# Fitting a nanobody to a PTS transporter subunit

This site posed a mixed chemical problem: a partly greasy helical surface lay beside an extended N-terminal segment rich in lysine and arginine. A binder had to cover hydrophobic side chains in one place and accommodate charges and exposed backbone in another.

The target was the PTS lactose/cellobiose transporter subunit IIA from Metabacillus, and the binder was a 122-residue nanobody. All structures and binding effects here were computed, so however believable, they remain unmeasured predictions.

Target: MVQEKRRIKIVQDLELIPFQIISEVGAARSSFMEALMHGRKGEYAEAKEKVLEAQAYLSAGHKVHAGLVQKEAAGEEVKVTLLMVHAEDLMITTETMGEMVKEMIHMYKEFRRS

Starting nanobody: QVQLQESGGGLVQAGGSLRLSCAASGSITSRSIMGWYRQAPGKEREFVATILNGEFIAYADSVKGRFTISRDNAKNTVYLQMNSLKPEDTAVYYCAVRLPDSEDRGSWLEYWGQGTQVTVSS

Folding the sequences together gives this model.
Amino acid sequence: MVQEKRRIKIVQDLELIPFQIISEVGAARSSFMEALMHGRKGEYAEAKEKVLEAQAYLSAGHKVHAGLVQKEAAGEEVKVTLLMVHAEDLMITTETMGEMVKEMIHMYKEFRRS
Amino acid sequence: QVQLQESGGGLVQAGGSLRLSCAASGSITSRSIMGWYRQAPGKEREFVATILNGEFIAYADSVKGRFTISRDNAKNTVYLQMNSLKPEDTAVYYCAVRLPDSEDRGSWLEYWGQGTQVTVSS
Repeated sequence: MVQEKRRIKIVQDLELIPFQIISEVGAARSSFMEALMHGRKGEYAEAKEKVLEAQAYLSAGHKVHAGLVQKEAAGEEVKVTLLMVHAEDLMITTETMGEMVKEMIHMYKEFRRS
Repeated sequence: QVQLQESGGGLVQAGGSLRLSCAASGSITSRSIMGWYRQAPGKEREFVATILNGEFIAYADSVKGRFTISRDNAKNTVYLQMNSLKPEDTAVYYCAVRLPDSEDRGSWLEYWGQGTQVTVSS
């Protein structure tokens, strides 16, 4: 069986863009929650690693989004769907989640006296 | 590595129904984007439907209300239920999977099946 495979960058197919954003940002949200779990257990090095991992996923989601903005600026028609609106709100709320997670981990350290 | 096996194509009269299946083997996760595309003779391959996590779904305008995509995560299988088929739906239908590249964050891997023929007679 012959299978077609290729490595792609995130921004080539307009119909995929909301899905790629949701996938990347969803991974970021999961990593942020794992960071909190480690913080609650006093595992601060592991929590830090998960925050960095989450930030990298979030950055990947932002790069997909920037690609969409560039396509629209270049004159490509971009259809705004509820799915695209959801991808946008997920990205923005995850940015806020990340700042809160970092502060919560700091609070765990302060309150545990270690 | 991902391997895709399509099935369910065939010949059907207009107004009829078919259900396509695409079984994926290998490293498929809930982060994988699965979808269907089609290509009629002499035409470019076109988007039909996409699903992520069994929850996020998009359809091409030409198939909305007639086709339904679904995913069985336990079997790593995506389905396309095609109802109210028209001669214009005649094409080779391809399954595609896109998944994040675990070795190069930010990059994605794209896999295509070999296709299954759908022929809708008038």

Numbering runs sequentially along each chain, without an antibody scheme. Every mutation was in the binder, made on the best version so far, the working design.

## 1. Arg105Ile and Leu109Trp

With Arg105Ile and Leu109Trp in place, predicted engagement of the target was far worse than for the starting design. In CDR3, Arg105 had touched target Ala56, while Leu109 lay against target Lys5 and Arg7. No reliable pose emerged, leaving the cause open.

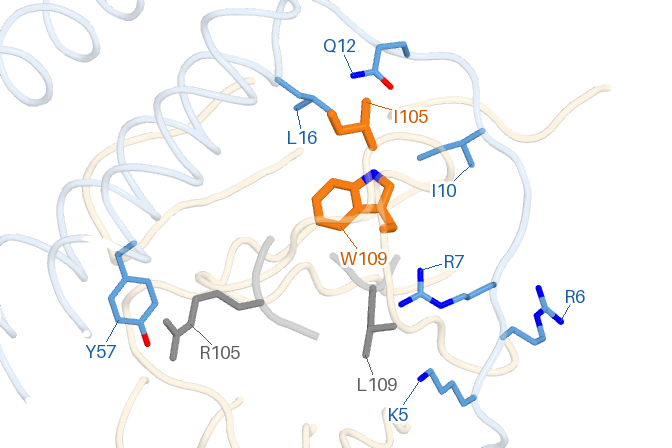
Leu109Trp and Arg105Ile near target Lys5, Arg7 and Tyr57, with old side chains gray, new ones orange and target residues blue. Only one of the repeated predictions is pictured each time, with dashes for its possible hydrogen bonds; a bond that most other predictions lack is treated as absent in the text.

## 2. Leu52Pro and Leu109Ile

In simulations, the Leu52Pro, Leu109Ile variant was predicted to bind less favorably than the working design. Leu52 in CDR2 had covered target Phe19, Ile22 and Ser23, but proline reached only Phe19. Ile109 kept target Lys5 and lost Arg7. Reduced coverage plausibly outweighed small gains elsewhere.

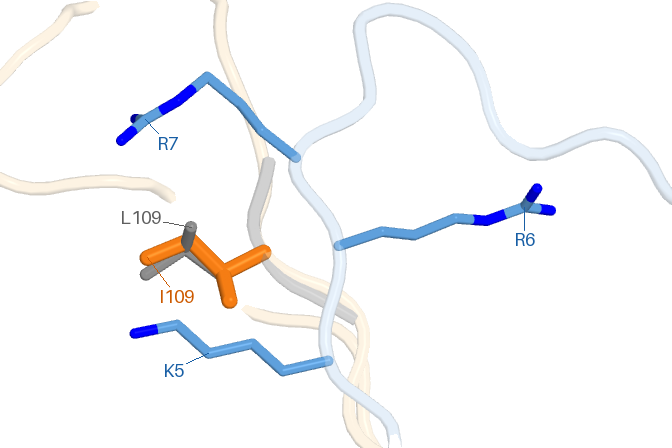
Leu109Ile beside target Lys5, Arg6 and Arg7.

## 3. Arg31Lys, Ile51Leu, Ile57Arg and Asp101Pro

Carrying Arg31Lys, Ile51Leu, Ile57Arg and Asp101Pro, the binder formed a much weaker predicted interaction. Arg31 in CDR1 had hydrogen-bonded to target Ser23 and paired with Glu24, and Asp101 had paired with target Arg7. Both CDR2 isoleucines were peripheral. Without a dependable pose, no culprit could be identified.

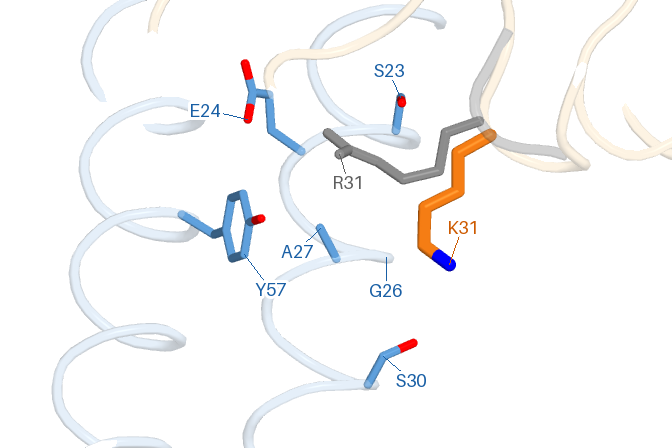
Arg31Lys near target Ser23, Glu24 and Ala27.

## 4. Asn53Leu, Arg98His, Leu99Ser and Asp101Gly

With Asn53Leu, Arg98His, Leu99Ser and Asp101Gly, the modelled binder appeared roughly to match the working design, which stayed. His98 in CDR3 traded a salt bridge to target Asp13 for contact with Val11, keeping Leu16. Gly101 surrendered the bridge to target Arg7, and binder positions 53 and 99 made no lasting contact. The pose shifted, but neither bridge seemed indispensable.

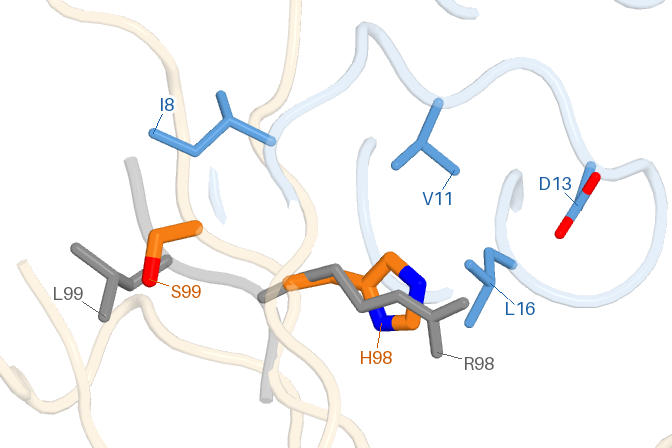
Arg98His and Leu99Ser near target Val11, Asp13 and Leu16.

## 5. Arg31Phe and Trp108Ile

Arg31Phe with Trp108Ile left predicted binding essentially unaltered, and neither was kept. Phe31 lost the bridge to target Glu24 but lay against Gly26, Ala27 and Ser30. Ile108 in CDR3 gave up target Gln20, Ser23 and Glu24 while gaining Ile10. Both retained their backbone hydrogen bonds, and new nonpolar contact may have offset the polar losses.

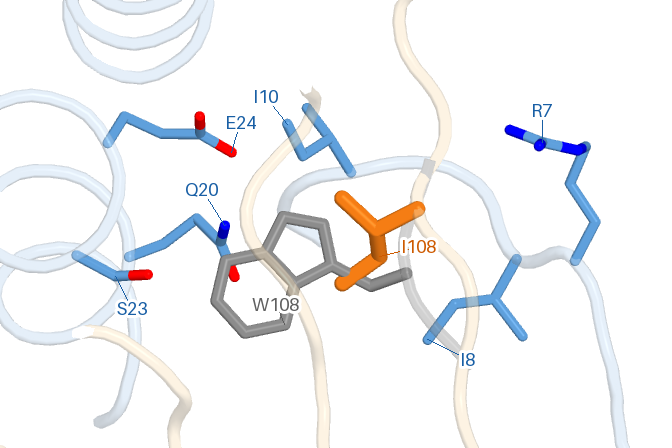
Trp108Ile among target Ile8, Ile10, Gln20 and Glu24.

## 6. Thr50Leu and Tyr111Met

With Thr50Leu and Tyr111Met in place, the target was predicted to be engaged better, and this became the working design. Thr50 in CDR2 had touched only target Phe19, whereas leucine also reached Glu15 and Leu16. Met111 in CDR3 rested against target Lys5, as tyrosine had. Broader hydrophobic coverage may have helped, though the two effects were not separated.

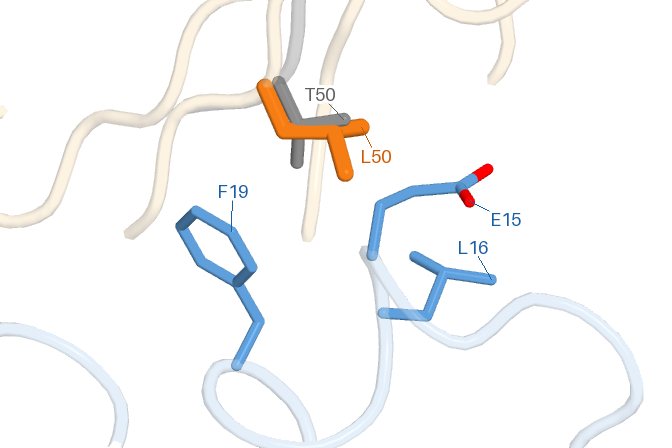
Thr50Leu beside target Glu15, Leu16 and Phe19.

## 7. Leu50Tyr, Asp101Trp, Ser107Met and Leu109Ala

In simulations, the variant with Leu50Tyr, Asp101Trp, Ser107Met and Leu109Ala was predicted to bind far less favorably, with no trustworthy pose. Tyrosine might have crowded target Leu16 and Phe19. However, the other mutations all altered CDR3 beside target Arg7, removing an acid and shortening a leucine that had contacted it.

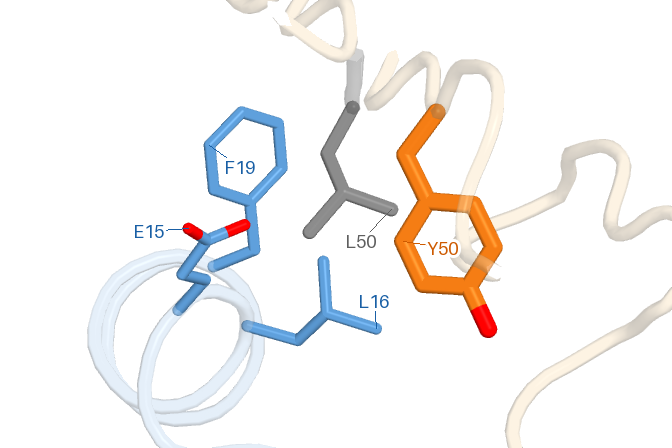
Leu50Tyr near target Glu15, Leu16 and Phe19.

## 8. Leu50Thr, Arg98Tyr, Arg105Met and Ser107Thr

Carrying Leu50Thr, Arg98Tyr, Arg105Met and Ser107Thr, the binder formed a stronger predicted interaction and became the working design. Tyr98 extended its position's reach from target Leu16 to Ile8 and Val11, a hydrophobic cluster suited to a ring. Met105 added target Glu53 to Ala56 and Tyr57. Thr107 met target Arg7 and hydrogen-bonded to Lys9, which serine had only grazed.

The restored Thr50 still touched target Leu16 and Phe19, so leucine was not required. Removing two arginines might also have eased repulsion from the basic segment, but credit belonged to the set.

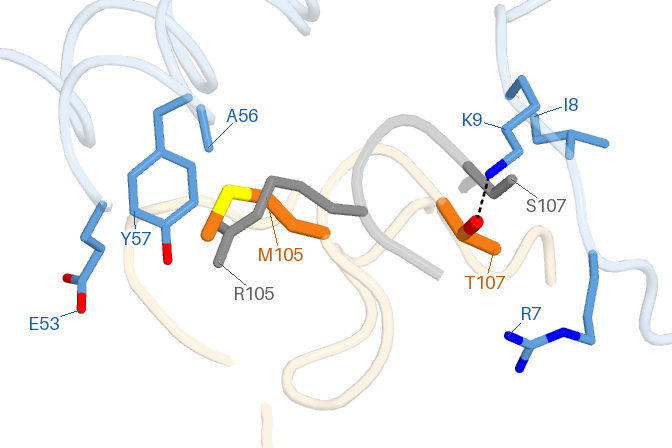
Arg105Met and Ser107Thr with target Arg7, Lys9, Glu53, Ala56 and Tyr57.

## 9. Ile33Val, Leu52Tyr, Asp104Asn and Trp108Phe

With Ile33Val, Leu52Tyr, Asp104Asn and Trp108Phe, the modelled binder appeared to underperform the working design badly. Ile33 in CDR1 and Leu52 had flanked target Phe19. Asp104 in CDR3 had paired with target Arg7, and Trp108 had hydrogen-bonded to target Glu24. The replacements could not make those polar side-chain interactions, though an uncertain pose obscured what mattered.

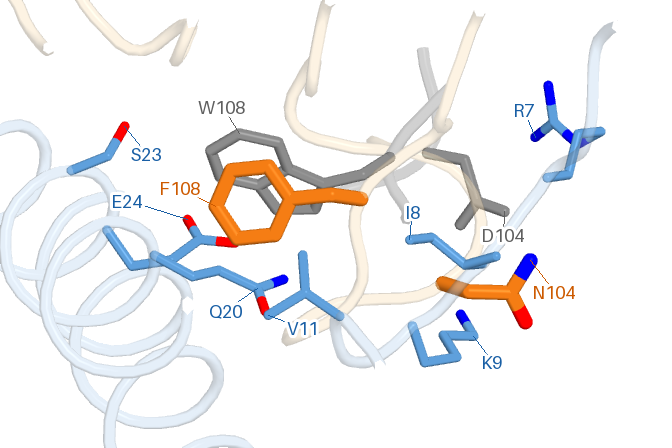
Trp108Phe and Asp104Asn, overlaid on the earlier pose, near target Arg7, Gln20 and Glu24.

## 10. Ile51Glu, Tyr98Arg, Gly106Val and Thr107Val

Ile51Glu, Tyr98Arg, Gly106Val and Thr107Val produced much weaker predicted binding. Arg98 bridged to target Asp13 but abandoned Ile8 and Val11. Val107, lacking a hydroxyl, lost the hydrogen bond to target Lys9, and binder Asp104 lost its bridge to target Arg7. Glu51 and Val106 stayed marginal, although either could have disturbed the binder's own structure.

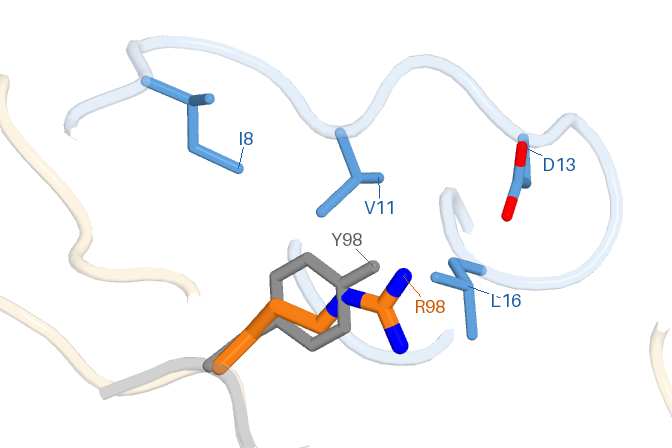
Tyr98Arg among target Ile8, Val11, Asp13 and Leu16.

## 11. Arg31Met, Leu52Met, Ile57Val and Leu109Phe

With Arg31Met, Leu52Met, Ile57Val and Leu109Phe in place, predicted engagement was far worse. Met31 stayed at target Ser23 but lost Glu24, Ala27 and Tyr57. Met52 lost target Ser23, and binder Phe56 lost target Ile22. Val57 remained peripheral. Phe109 made fuller contact with target Lys5 and Arg7, apparently too little to compensate.

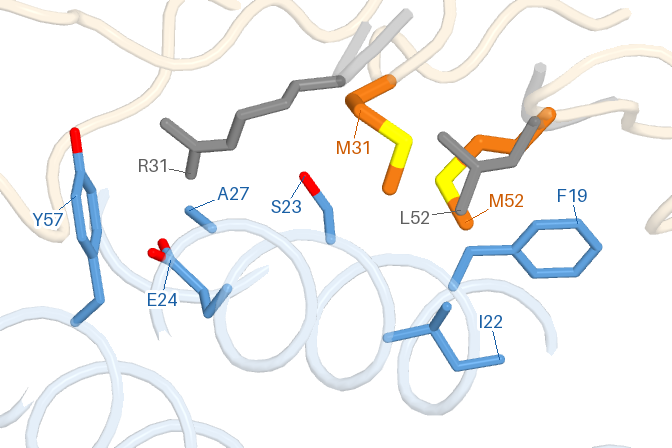
Arg31Met and Leu52Met along target Phe19, Ile22, Ser23 and Glu24.

## 12. Arg31Phe, Ile33Thr, Thr50Phe and Asp104Tyr

In simulations, the Arg31Phe, Ile33Thr, Thr50Phe, Asp104Tyr variant was computed to bind far less favorably. Phe31 sat as in candidate 5, where it was tolerated, casting suspicion on its companions. Thr33 lost target Gln20, and Tyr104 touched target Arg7 without a salt bridge. Phe50 reached nothing new, while binder Phe56 lost target Phe19, possibly through crowding.

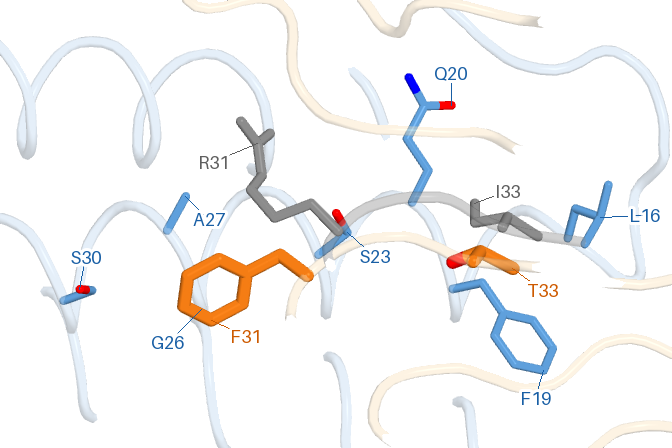
Arg31Phe and Ile33Thr near target Phe19, Gln20, Ser23 and Ala27.

## 13. Asp101Gln, Gly106Met, Thr107Phe and Glu110Tyr

Carrying Asp101Gln, Gly106Met, Thr107Phe and Glu110Tyr, the binder formed a far weaker predicted interaction, without a credible pose. Asp101 and Glu110 had paired with target Arg7 and Arg6, respectively, and Thr107 had bonded to target Lys9. Replacing these and a glycine with larger neutral residues plausibly spoiled CDR3's fit to the basic segment.

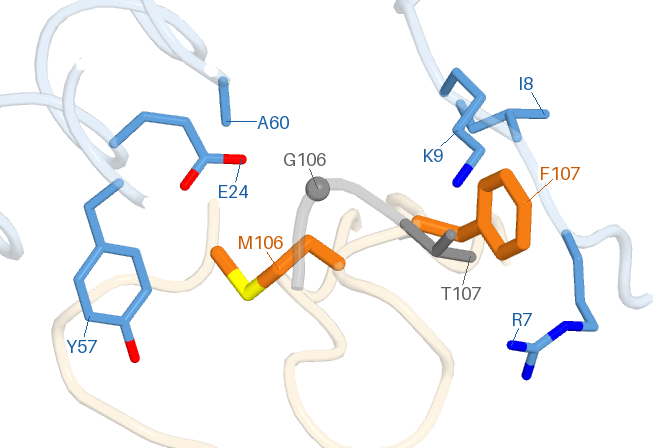
Gly106Met and Thr107Phe, overlaid on the earlier pose, near target Arg7, Ile8 and Lys9.

## 14. Ile33Arg and Glu110Leu

With Ile33Arg and Glu110Leu, the modelled binder appeared to fall far short of the working design, and its placement was uncertain. Arginine put a charge where isoleucine had met target Phe19 and Gln20, while leucine removed the acid facing target Arg6. Either mismatch could have been responsible.

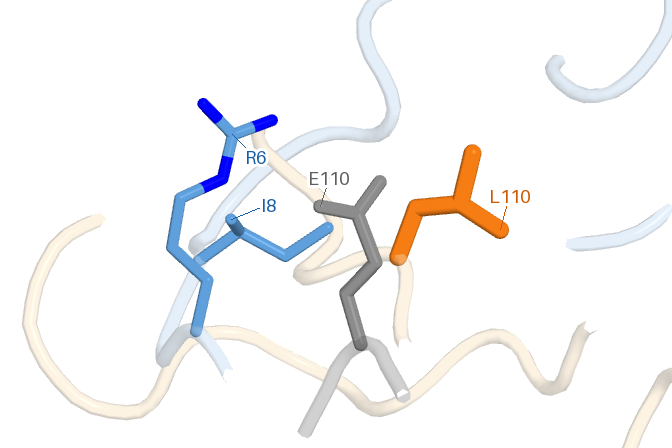
Glu110Leu, overlaid on the earlier pose, beside target Arg6 and Ile8.

## 15. Thr107Asp and Leu109Asp

Thr107Asp with Leu109Asp gave about the same predicted binding, so the working design stood. Asp107 replaced a hydrogen bond with salt bridges to target Arg7 and Lys9. Asp109 bridged to target Lys5 and Arg7, which leucine now only brushed. The cost of stripping water from charges, along with hydrogen bonds lost elsewhere, may have cancelled the gain.

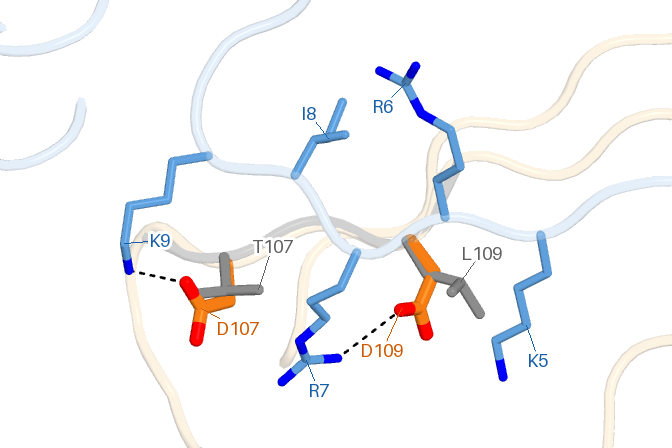
Thr107Asp and Leu109Asp beside target Lys5, Arg7 and Lys9.

## 16. Arg31Asn, Leu52Val, Ile57Ala and Glu110Asp

With Arg31Asn, Leu52Val, Ile57Ala and Glu110Asp in place, the target was predicted to be engaged far worse. Every side chain became shorter, including those that had reached target Glu24, Ile22 and Arg6. Insufficient reach was a reasonable guess, but no convincing pose was available to check it.

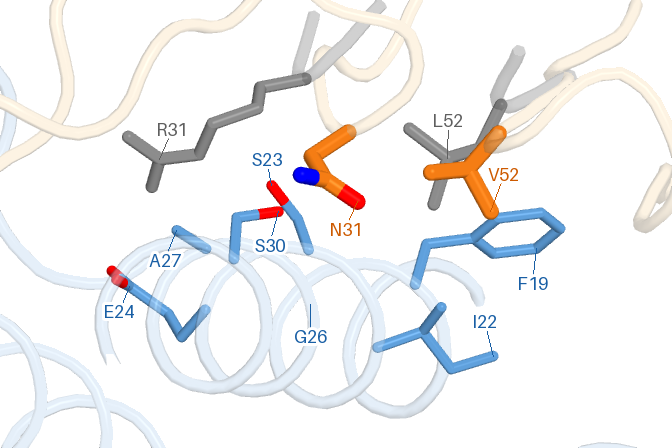
Arg31Asn and Leu52Val near target Phe19, Ile22, Ser23 and Glu24.

## 17. Met105Arg and Met111Tyr

In simulations, the Met105Arg, Met111Tyr variant was predicted to bind far less favorably. Both mutations restored starting residues. Arg105 kept target Ala56 and Tyr57 but lost Glu53, Tyr111 still touched target Lys5, and binder Arg31 lost a hydrogen bond to target Ser23. These modest changes hardly explained the drop, but at least one methionine evidently mattered.

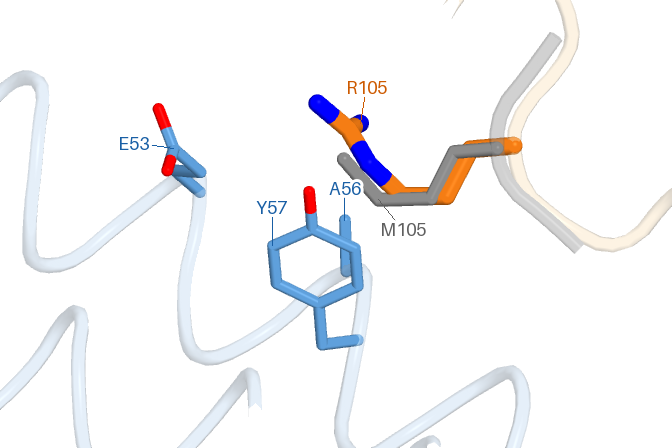
Met105Arg beside target Glu53, Ala56 and Tyr57.

## 18. Asp104Asn and Glu110Phe

Carrying Asp104Asn and Glu110Phe, the binder formed a much weaker predicted interaction. The salt bridges to target Arg7 and Arg6 vanished, and the pose shifted. Phe110 lay against target Ile10, pairing its backbone with Ile8 instead of Arg6. This suggested that one or both acids helped keep CDR3 aligned.

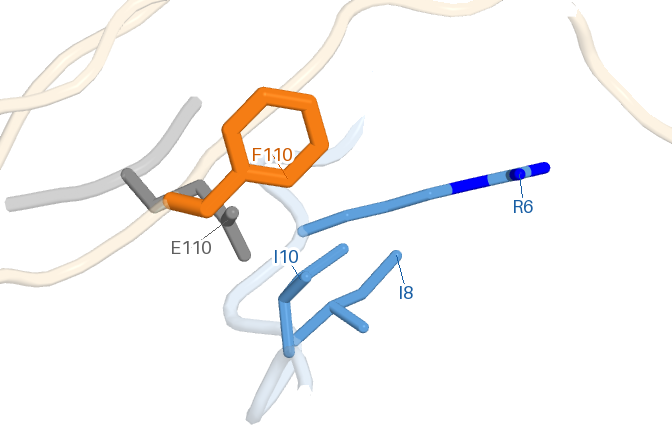
Glu110Phe near target Arg6, Ile8 and Ile10.

## What this target wants

The best design was candidate 8, carrying Arg98Tyr, Arg105Met, Ser107Thr and Tyr111Met. Its modelled interface was confident, and its predicted binding was far better than at the start.

Final nanobody: QVQLQESGGGLVQAGGSLRLSCAASGSITSRSIMGWYRQAPGKEREFVATILNGEFIAYADSVKGRFTISRDNAKNTVYLQMNSLKPEDTAVYYCAVYLPDSEDMGTWLEMWGQGTQVTVSS

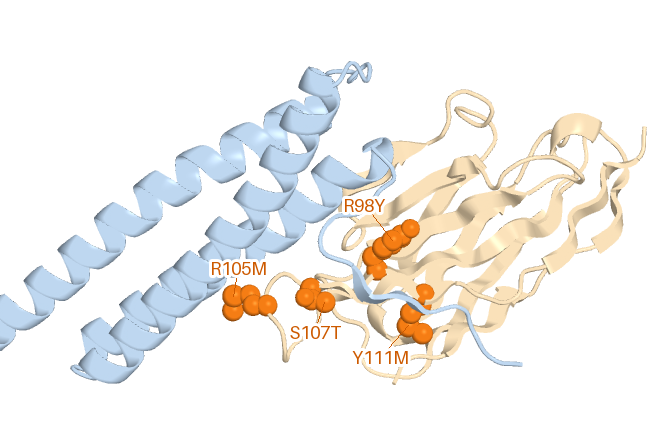
The whole final complex, with the target pale blue, the binder pale orange and side chains differing from the start as orange spheres.

On the helical face, the predictions favored surrounding target Phe19 with binder Ile33, Leu52, Phe56 and threonine or leucine at 50. They also favored Tyr98 over target Ile8, Val11 and Leu16, and flexible, nonpolar Met105 against target Ala56 and Tyr57. Binder Arg31 and Trp108 bonded to target Glu24, though a hydrophobic pair served about equally.

Along the basic segment, binder Trp108, Glu110 and Trp112 paired backbone to backbone with target Ile8, Arg6 and Glu4. Here the predictions favored Glu110 facing target Arg6, Asp104 facing Arg7, a small polar residue at 107 beside Lys9, and Met111 against Lys5. Additional acids brought no net gain.

The predictions argued against aromatics at binder position 50 and against replacing Ile33, Leu52, Asp104 or Glu110. Since mutations always came in groups, these preferences remained inferences about individual positions.